# Nanobody swaps against a Chloroflexota CopG family regulator

How do you grip a surface that mixes carboxylates, greasy side chains and exposed backbone? Polar groups need new partners when they lose their water, while hydrophobic ones need a close fit. That is the problem at this site on a CopG family transcriptional regulator from Chloroflexota, of which the sequence may be just one domain.

Target: MRYARCIHNEGNEASLDVGSIYKVLRTTETEKASGMLRVVDNEGEDYLYPDDWFEPVPEREIASMLSEPLTIYVSQLVKTEIRDRANARGISMSAVVRTWIDERLDLPAQAGQAAS

Starting nanobody: QVQLQESGGGLVQPGGSLRLSCAASGRTFSIYPMSWFRQAPGKEREFVATAKKYGGSTFYADSVQGRFTVSRDNAKNTVYLQMNSLKPEDTAVYYCAIFNQDSSGRYVLYWGQGTQVTVSS

Co-folded model of the target and the binder:
Amino acid sequence: MRYARCIHNEGNEASLDVGSIYKVLRTTETEKASGMLRVVDNEGEDYLYPDDWFEPVPEREIASMLSEPLTIYVSQLVKTEIRDRANARGISMSAVVRTWIDERLDLPAQAGQAAS
Amino acid sequence: QVQLQESGGGLVQPGGSLRLSCAASGRTFSIYPMSWFRQAPGKEREFVATAKKYGGSTFYADSVQGRFTVSRDNAKNTVYLQMNSLKPEDTAVYYCAIFNQDSSGRYVLYWGQGTQVTVSS
Repeated sequence: MRYARCIHNEGNEASLDVGSIYKVLRTTETEKASGMLRVVDNEGEDYLYPDDWFEPVPEREIASMLSEPLTIYVSQLVKTEIRDRANARGISMSAVVRTWIDERLDLPAQAGQAAS
Repeated sequence: QVQLQESGGGLVQPGGSLRLSCAASGRTFSIYPMSWFRQAPGKEREFVATAKKYGGSTFYADSVQGRFTVSRDNAKNTVYLQMNSLKPEDTAVYYCAIFNQDSSGRYVLYWGQGTQVTVSS
């Protein structure tokens, strides 16, 4: 399990939002057996939380969500190179960039990249 | 500071039963899982059972499944371990454990002092 949705946040409302998805890191055998899960919370740092505060989210469900914008400025040369690759593959410039980001972050390939 | 107090250990014959209790004091324990571990002479400490707050869920090591029952009383911050059909292999010091923060903010597992269970003829 690499991602989980928060379903309880009792006493930790600043660090976790119910309904939000969080990254799950490796946990020792003792921590797992004790019912704990290592999670990167709202502050961007990992902490242990009770594992029954979370439900698993399949990676393919996350990978199919194109819901968060990212705006960046690039050089004219970089933009031209991205456009050339997009045209050669018959996909959007965003799909080219998403593929590179997913590869760099070691994420599964996203459905629908050719359409966006 | 976290304080854990186990009780209920003793000498029992094979096939017998014991009930262990662990009372927790200090910060909010009602939201965290409470666990039992055990350590036999010359062996590593091993997991036995965990009682979680939500979902009514309990979790057991394979070696005790069906014979041991863990439960908790969140109002008393107490976890119980009902041990039935005891075998000589269950002979160990039994420890209660809970995760909580230390003085630096790091989550660590806190242990009780342990209670001896001896299963012998």

All structures and binding changes here come from computation, not experiment. Numbering is sequential along each chain, with no antibody scheme applied. Each mutant is built from and compared with the template, meaning the best design so far.

## Y32F and Y54K

In the binder, CDR1's Tyr32 rests on target Pro50. CDR2's Tyr54 lies against target His8, Asp52 and Trp53, hydrogen-bonds to Glu10, and bonds to Asp52 through its backbone. The predicted effect of swapping both is negative. No reliable pose emerges, and this mutant alone cannot separate the two swaps.

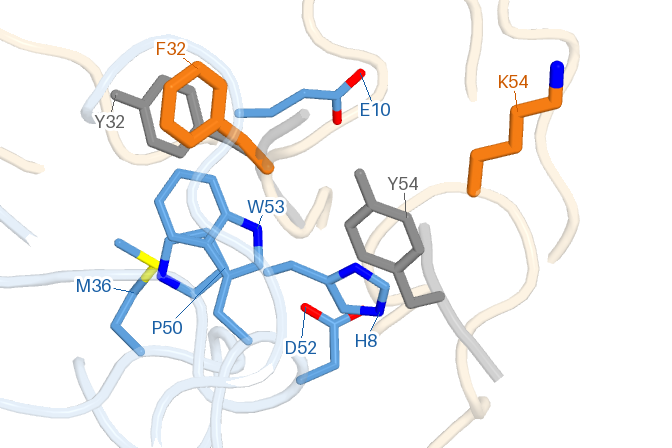
Y32F and Y54K overlaid on the template's pose near target His8, Glu10, Pro50 and Trp53, with old side chains gray, new ones orange and target residues blue. The close-ups each come from a single predicted structure, whose polar contacts are dashed; the description keeps to bonds found in a majority of the models.

## P33L, S35L and F99R

CDR1's Pro33 sits against target Ser34, Gly35, Met36 and Pro50, while binder Ser35 grazes target Ala33 and Ser34. In CDR3, Phe99 covers target Glu31, Ser34, Met36 and Leu48. This trio has a negative predicted effect and leaves the docking uncertain. Crowding from the leucines or burial of arginine's charge could be responsible.

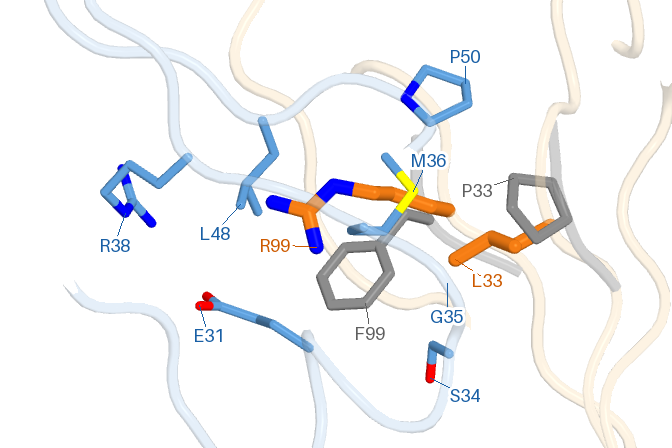
F99R and P33L overlaid on the template's pose, near target Glu31, Ser34, Met36 and Pro50.

## T50R

Thr50 in CDR2 hydrogen-bonds to the backbone of target Ala33. With arginine here, the predicted effect is negative. The complex has no dependable arrangement, perhaps because such a long side chain cannot fit where a short hydroxyl reaches the target's main chain.

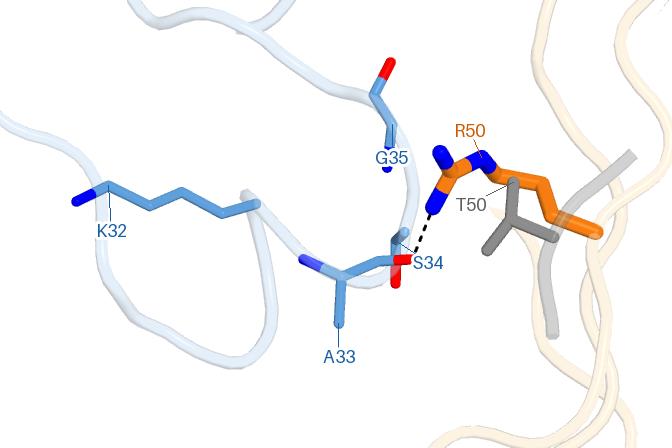
T50R beside target Lys32, Ala33, Ser34 and Gly35.

## Y54K

This time binder Tyr54 changes alone, giving up the ring that meets target His8, Asp52 and Trp53 and the hydroxyl near Glu10. The predicted effect is negative, with no convincing pose. Lysine might seem a natural partner for those acids, but nearby charge evidently does not guarantee a fit.

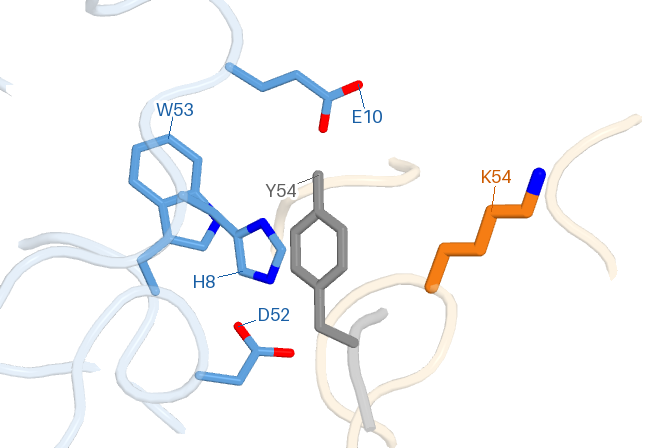
Y54K overlaid on the template's pose, among target His8, Glu10, Asp52 and Trp53.

## Y107F

CDR3's Tyr107 leans on target Tyr47 and Leu48. Removing its hydroxyl has a positive predicted effect, and this mutant becomes the template.

Phe107 keeps Leu48 and now reaches target Met36, Tyr49, Pro50 and Trp53. Without a hydroxyl to satisfy, the ring can probably settle further into this hydrophobic patch. Binder Arg106 takes over the contact with target Tyr47, and binder Gln101 bonds to target Asn12, though Pro33 and Lys52 each lose some packing.

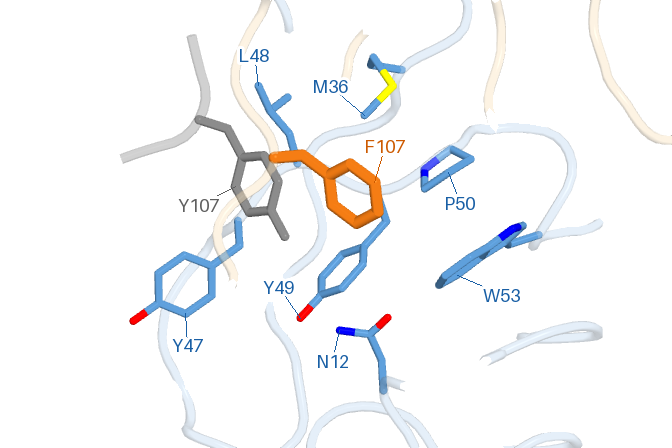
Y107F with target Met36, Tyr47, Leu48, Tyr49, Pro50 and Trp53.

## S35Y, K52Y and Y54L

Binder Ser35 skims target Ala33 and Ser34, CDR2's Lys52 forms a salt bridge with target Asp51, and Tyr54 occupies its site by His8 and Trp53. Together, the swaps have a strongly negative predicted effect. No pose can be trusted. Added bulk at 35, the missing salt bridge and the lost ring are all suspects.

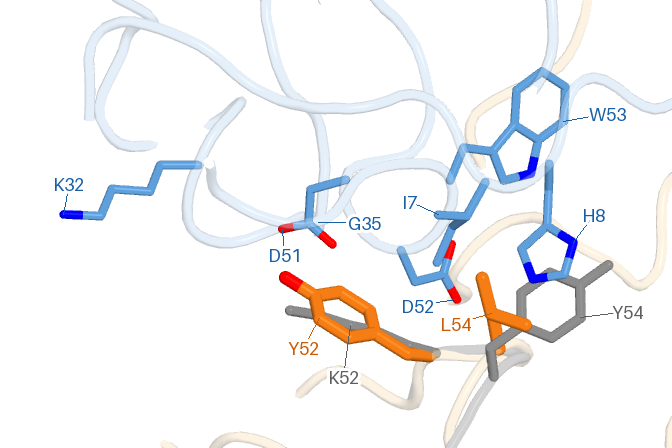
Y54L and K52Y overlaid on the template's pose, near target His8, Asp51, Asp52 and Trp53.

## I31V

Ile31 in CDR1 touches target Glu10. Shortening it to valine is predicted to be neutral, so the template stands. Valine keeps the same contact, suggesting that the extra carbon contributes little.

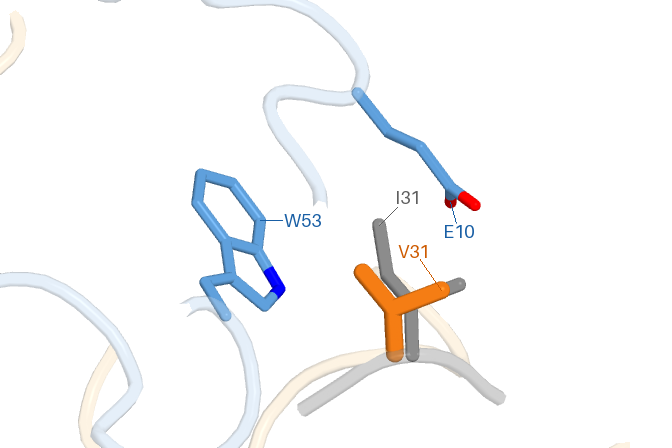
I31V next to target Glu10 and Trp53.

## F99Y and L109Q

Both swaps add polarity to CDR3, where Phe99 covers target Glu31, Ser34, Met36 and Leu48, and Leu109 only brushes Thr30. The predicted effect is positive, and both carry forward.

Tyr99 keeps just Ser34 and Met36, while Gln109 hydrogen-bonds to target Ser34. Binder Tyr32 also gains a bond to target Glu10, although some packing is lost elsewhere. Trading a marginal leucine for a hydrogen-bonding amide is a plausible benefit, but neither swap is tested alone.

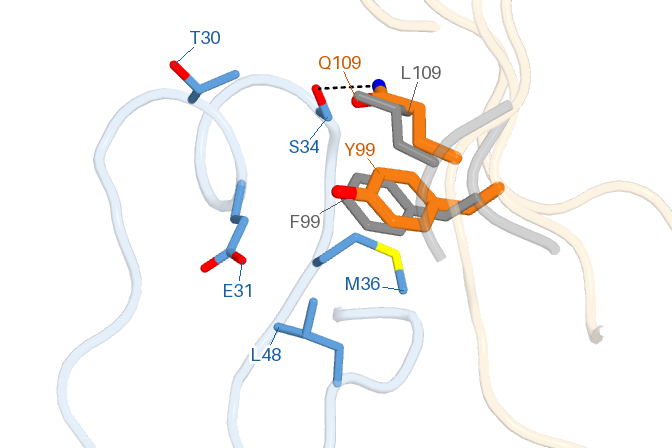
F99Y and L109Q with target Thr30, Glu31, Ser34, Met36 and Leu48.

## Y99N

Binder Tyr99, lying over target Ser34 and Met36, becomes the smaller asparagine. The predicted effect is neutral, and tyrosine stays. In a shifted pose, Asn99 touches both residues and bonds to the Ser34 backbone. That bond may offset the missing ring, which appears to be optional.

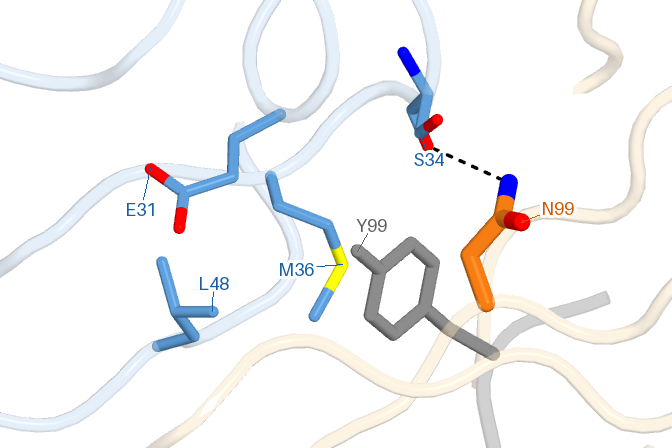
Y99N near target Glu31, Ser34, Met36 and Leu48.

## Q101R

CDR3's Gln101 hydrogen-bonds to target Asn12. Arginine makes no appreciable predicted difference and is not kept. It holds Asn12, touches target Gly11 and bonds to the Glu10 backbone. Meanwhile binder Tyr32, Lys53 and Tyr54 lose their polar links to Glu10, so gains and losses may cancel.

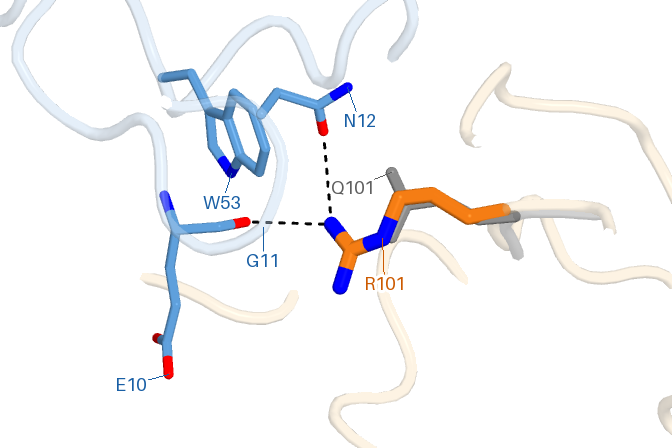
Q101R alongside target Glu10, Gly11, Asn12 and Trp53.

## T50E, K53R and Y54R

In CDR2, Thr50 bonds to the target's Ala33 backbone and touches Ser34. Lys53 pairs with target Glu10 and makes a backbone bond to Asp52, and Tyr54 still lies by His8 and Trp53.

The predicted effect is sharply negative, with no credible docking. Glutamate would be a poor partner for a backbone carbonyl, and Arg54 recalls the earlier lysine, but the blame cannot be divided.

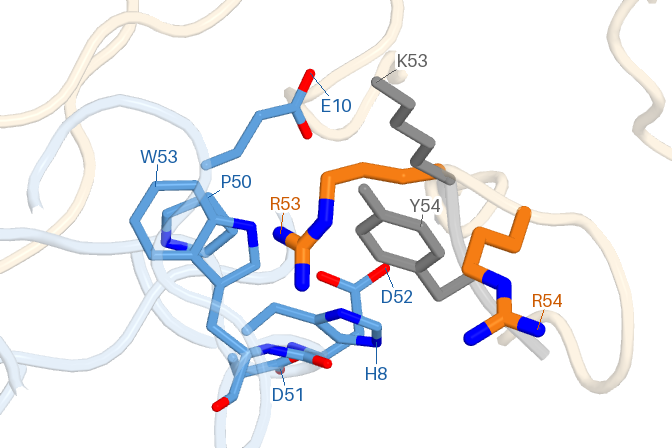
Y54R and K53R overlaid on the template's pose, near target His8, Glu10, Asp52 and Trp53.

## F59Y

Phe59 in CDR2 rests against target Ala33. Adding a hydroxyl leaves predicted binding about level, and the template is unchanged. Tyr59 makes the same contact, with no apparent target partner for its new group.

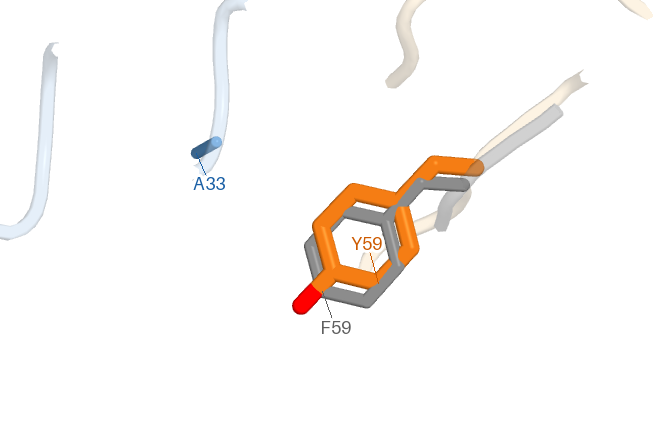
F59Y beside target Ala33.

## Y99R

Here arginine alone replaces binder Tyr99, which covers target Ser34 and Met36. The predicted effect is large and negative, and no stable placement is found. Since phenylalanine, tyrosine and asparagine are all accommodated, the likely trouble is arginine's length or its charge against methionine.

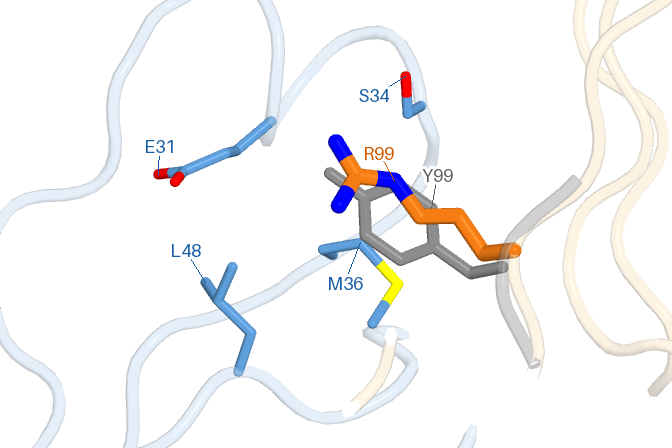
Y99R with target Glu31, Ser34, Met36 and Leu48.

## Y54Q

Glutamine replaces binder Tyr54 and its contacts with target His8, Glu10, Asp52 and Trp53. The predicted effect comes out neutral, so tyrosine remains.

Gln54 has no consistent target contact, though binder Tyr99 picks up target Leu48 and binder Gly105 bonds to Asn12. The ring is thus dispensable in this template. Lysine's earlier penalty may reflect its charge, or the different template it was tried in.

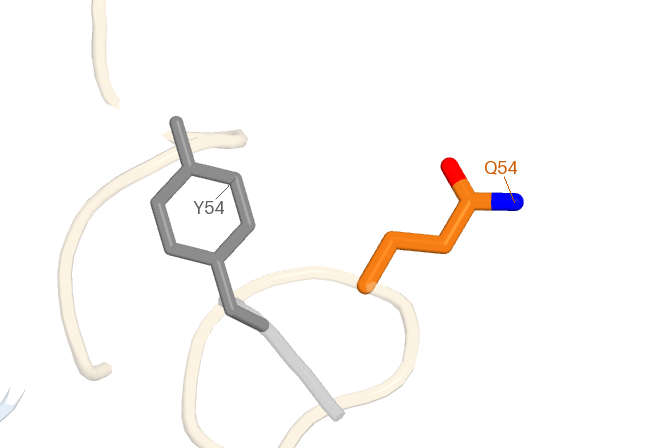
Y54Q, with the old binder overlaid on the new pose and no target residue close enough to draw.

## S30T

CDR1's Ser30 makes only glancing contact with target Glu10. Threonine has a neutral predicted effect and is left behind. It remains just as peripheral, so its methyl group probably has nothing to fill.

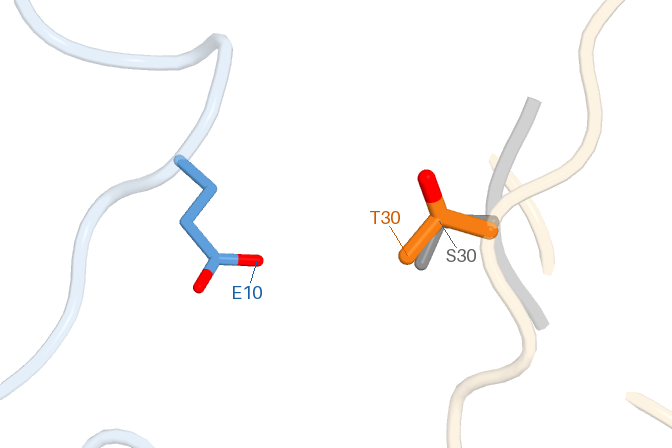
S30T near target Glu10.

## P33N

Binder Pro33 lies against target Ser34, Gly35 and Met36 but cannot donate a hydrogen bond. For asparagine the predicted effect is positive, giving a new template.

Asn33 bonds to the backbone of target Ser34 and Gly35. A short amide seems well suited here, since glycine leaves the main chain accessible. Binder Phe37 gains target Ala33 and Tyr99 gains Leu48, while binder Tyr32 and Lys53 give up their links to target Glu10.

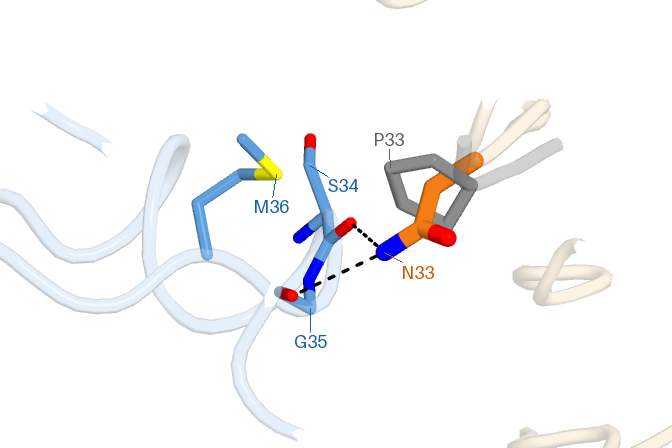
P33N against target Ser34, Gly35 and Met36.

## Y54F, G55R and Q101R

In this template, binder Tyr54 hydrogen-bonds to target His8 and Glu10, its neighbor Gly55 has no lasting contact, and Gln101 bonds to the Glu10 backbone. The combined predicted effect is positive, and all three swaps are kept.

Phe54 nestles against target His8, Asp52 and Trp53, while Arg55 only grazes Ile7 and Asp52. Arg101 bonds to the backbone of target Glu10 and Gly11, and binder Tyr32 gains a bond to Trp53. Removing the hydroxyl at 54 may ease competition around Glu10, but no single swap can be credited, and Q101R alone was neutral earlier.

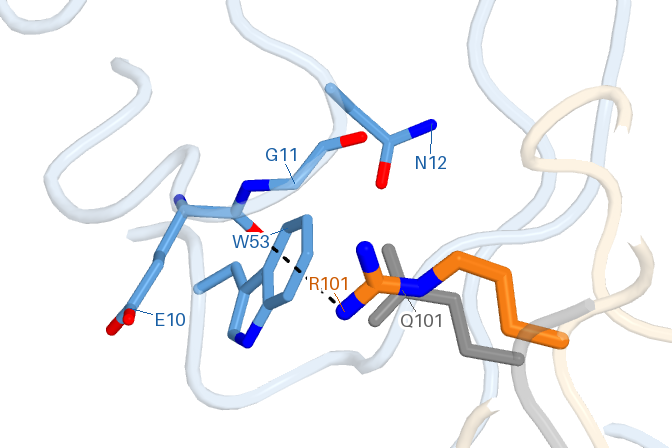
Q101R with target Glu10, Gly11, Asn12 and Trp53.

## S35A

Binder Ser35, in light contact with target Ala33 and Ser34, loses its hydroxyl. The predicted effect is strongly negative, so serine stays. The pose moves, and Ala35 makes no persistent target contact. Such slight contacts do not explain the penalty; the hydroxyl may support the nanobody's own binding surface.

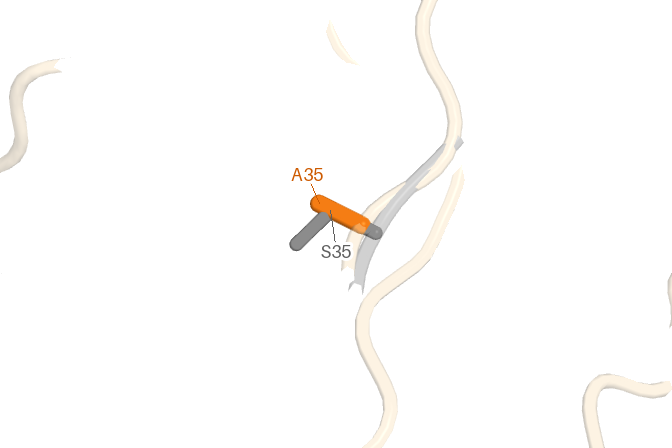
S35A, with the old binder overlaid on the new pose and no target residue near enough to show.

## What the predictions favor

The best design carries P33N, Y54F, G55R, F99Y, Q101R, Y107F and L109Q. Its modelled interface is confident, and its predicted binding is far better than the starting nanobody's.

Final nanobody: QVQLQESGGGLVQPGGSLRLSCAASGRTFSIYNMSWFRQAPGKEREFVATAKKFRGSTFYADSVQGRFTVSRDNAKNTVYLQMNSLKPEDTAVYYCAIYNRDSSGRFVQYWGQGTQVTVSS

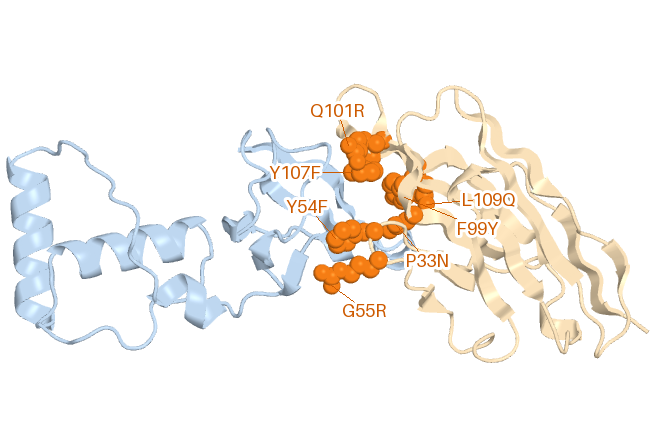
The whole final complex, with the target pale blue, the binder pale orange and side chains that differ from the start as orange spheres.

The predictions favor phenylalanine at binder position 107, against the patch formed by target Met36, Tyr49, Pro50 and Trp53. Binder Tyr32 and Phe54 also meet Trp53, although 54 tolerates glutamine. Position 99 accepts an uncharged ring or a small amide over target Ser34 and Met36.

Along target Ala33 to Gly35, compact polar side chains are preferred. Binder Asn33 and Thr50 bond to the backbone and Gln109 to Ser34, while framework Phe37, Phe47 and Trp111 cover the helix bearing Thr30 and Ala33. The positive charges with clear partners are binder Lys52 at target Asp51, Arg101 at the Glu10 and Gly11 backbone, and Arg106 at Tyr47.

Avoid arginine at binder positions 50 and 99 and lysine at 54, however inviting the target's acids look. Keep Ser35, since every mutant that changes it is predicted to bind worse. Conservative swaps at 30, 31 and 59 offer little predicted gain.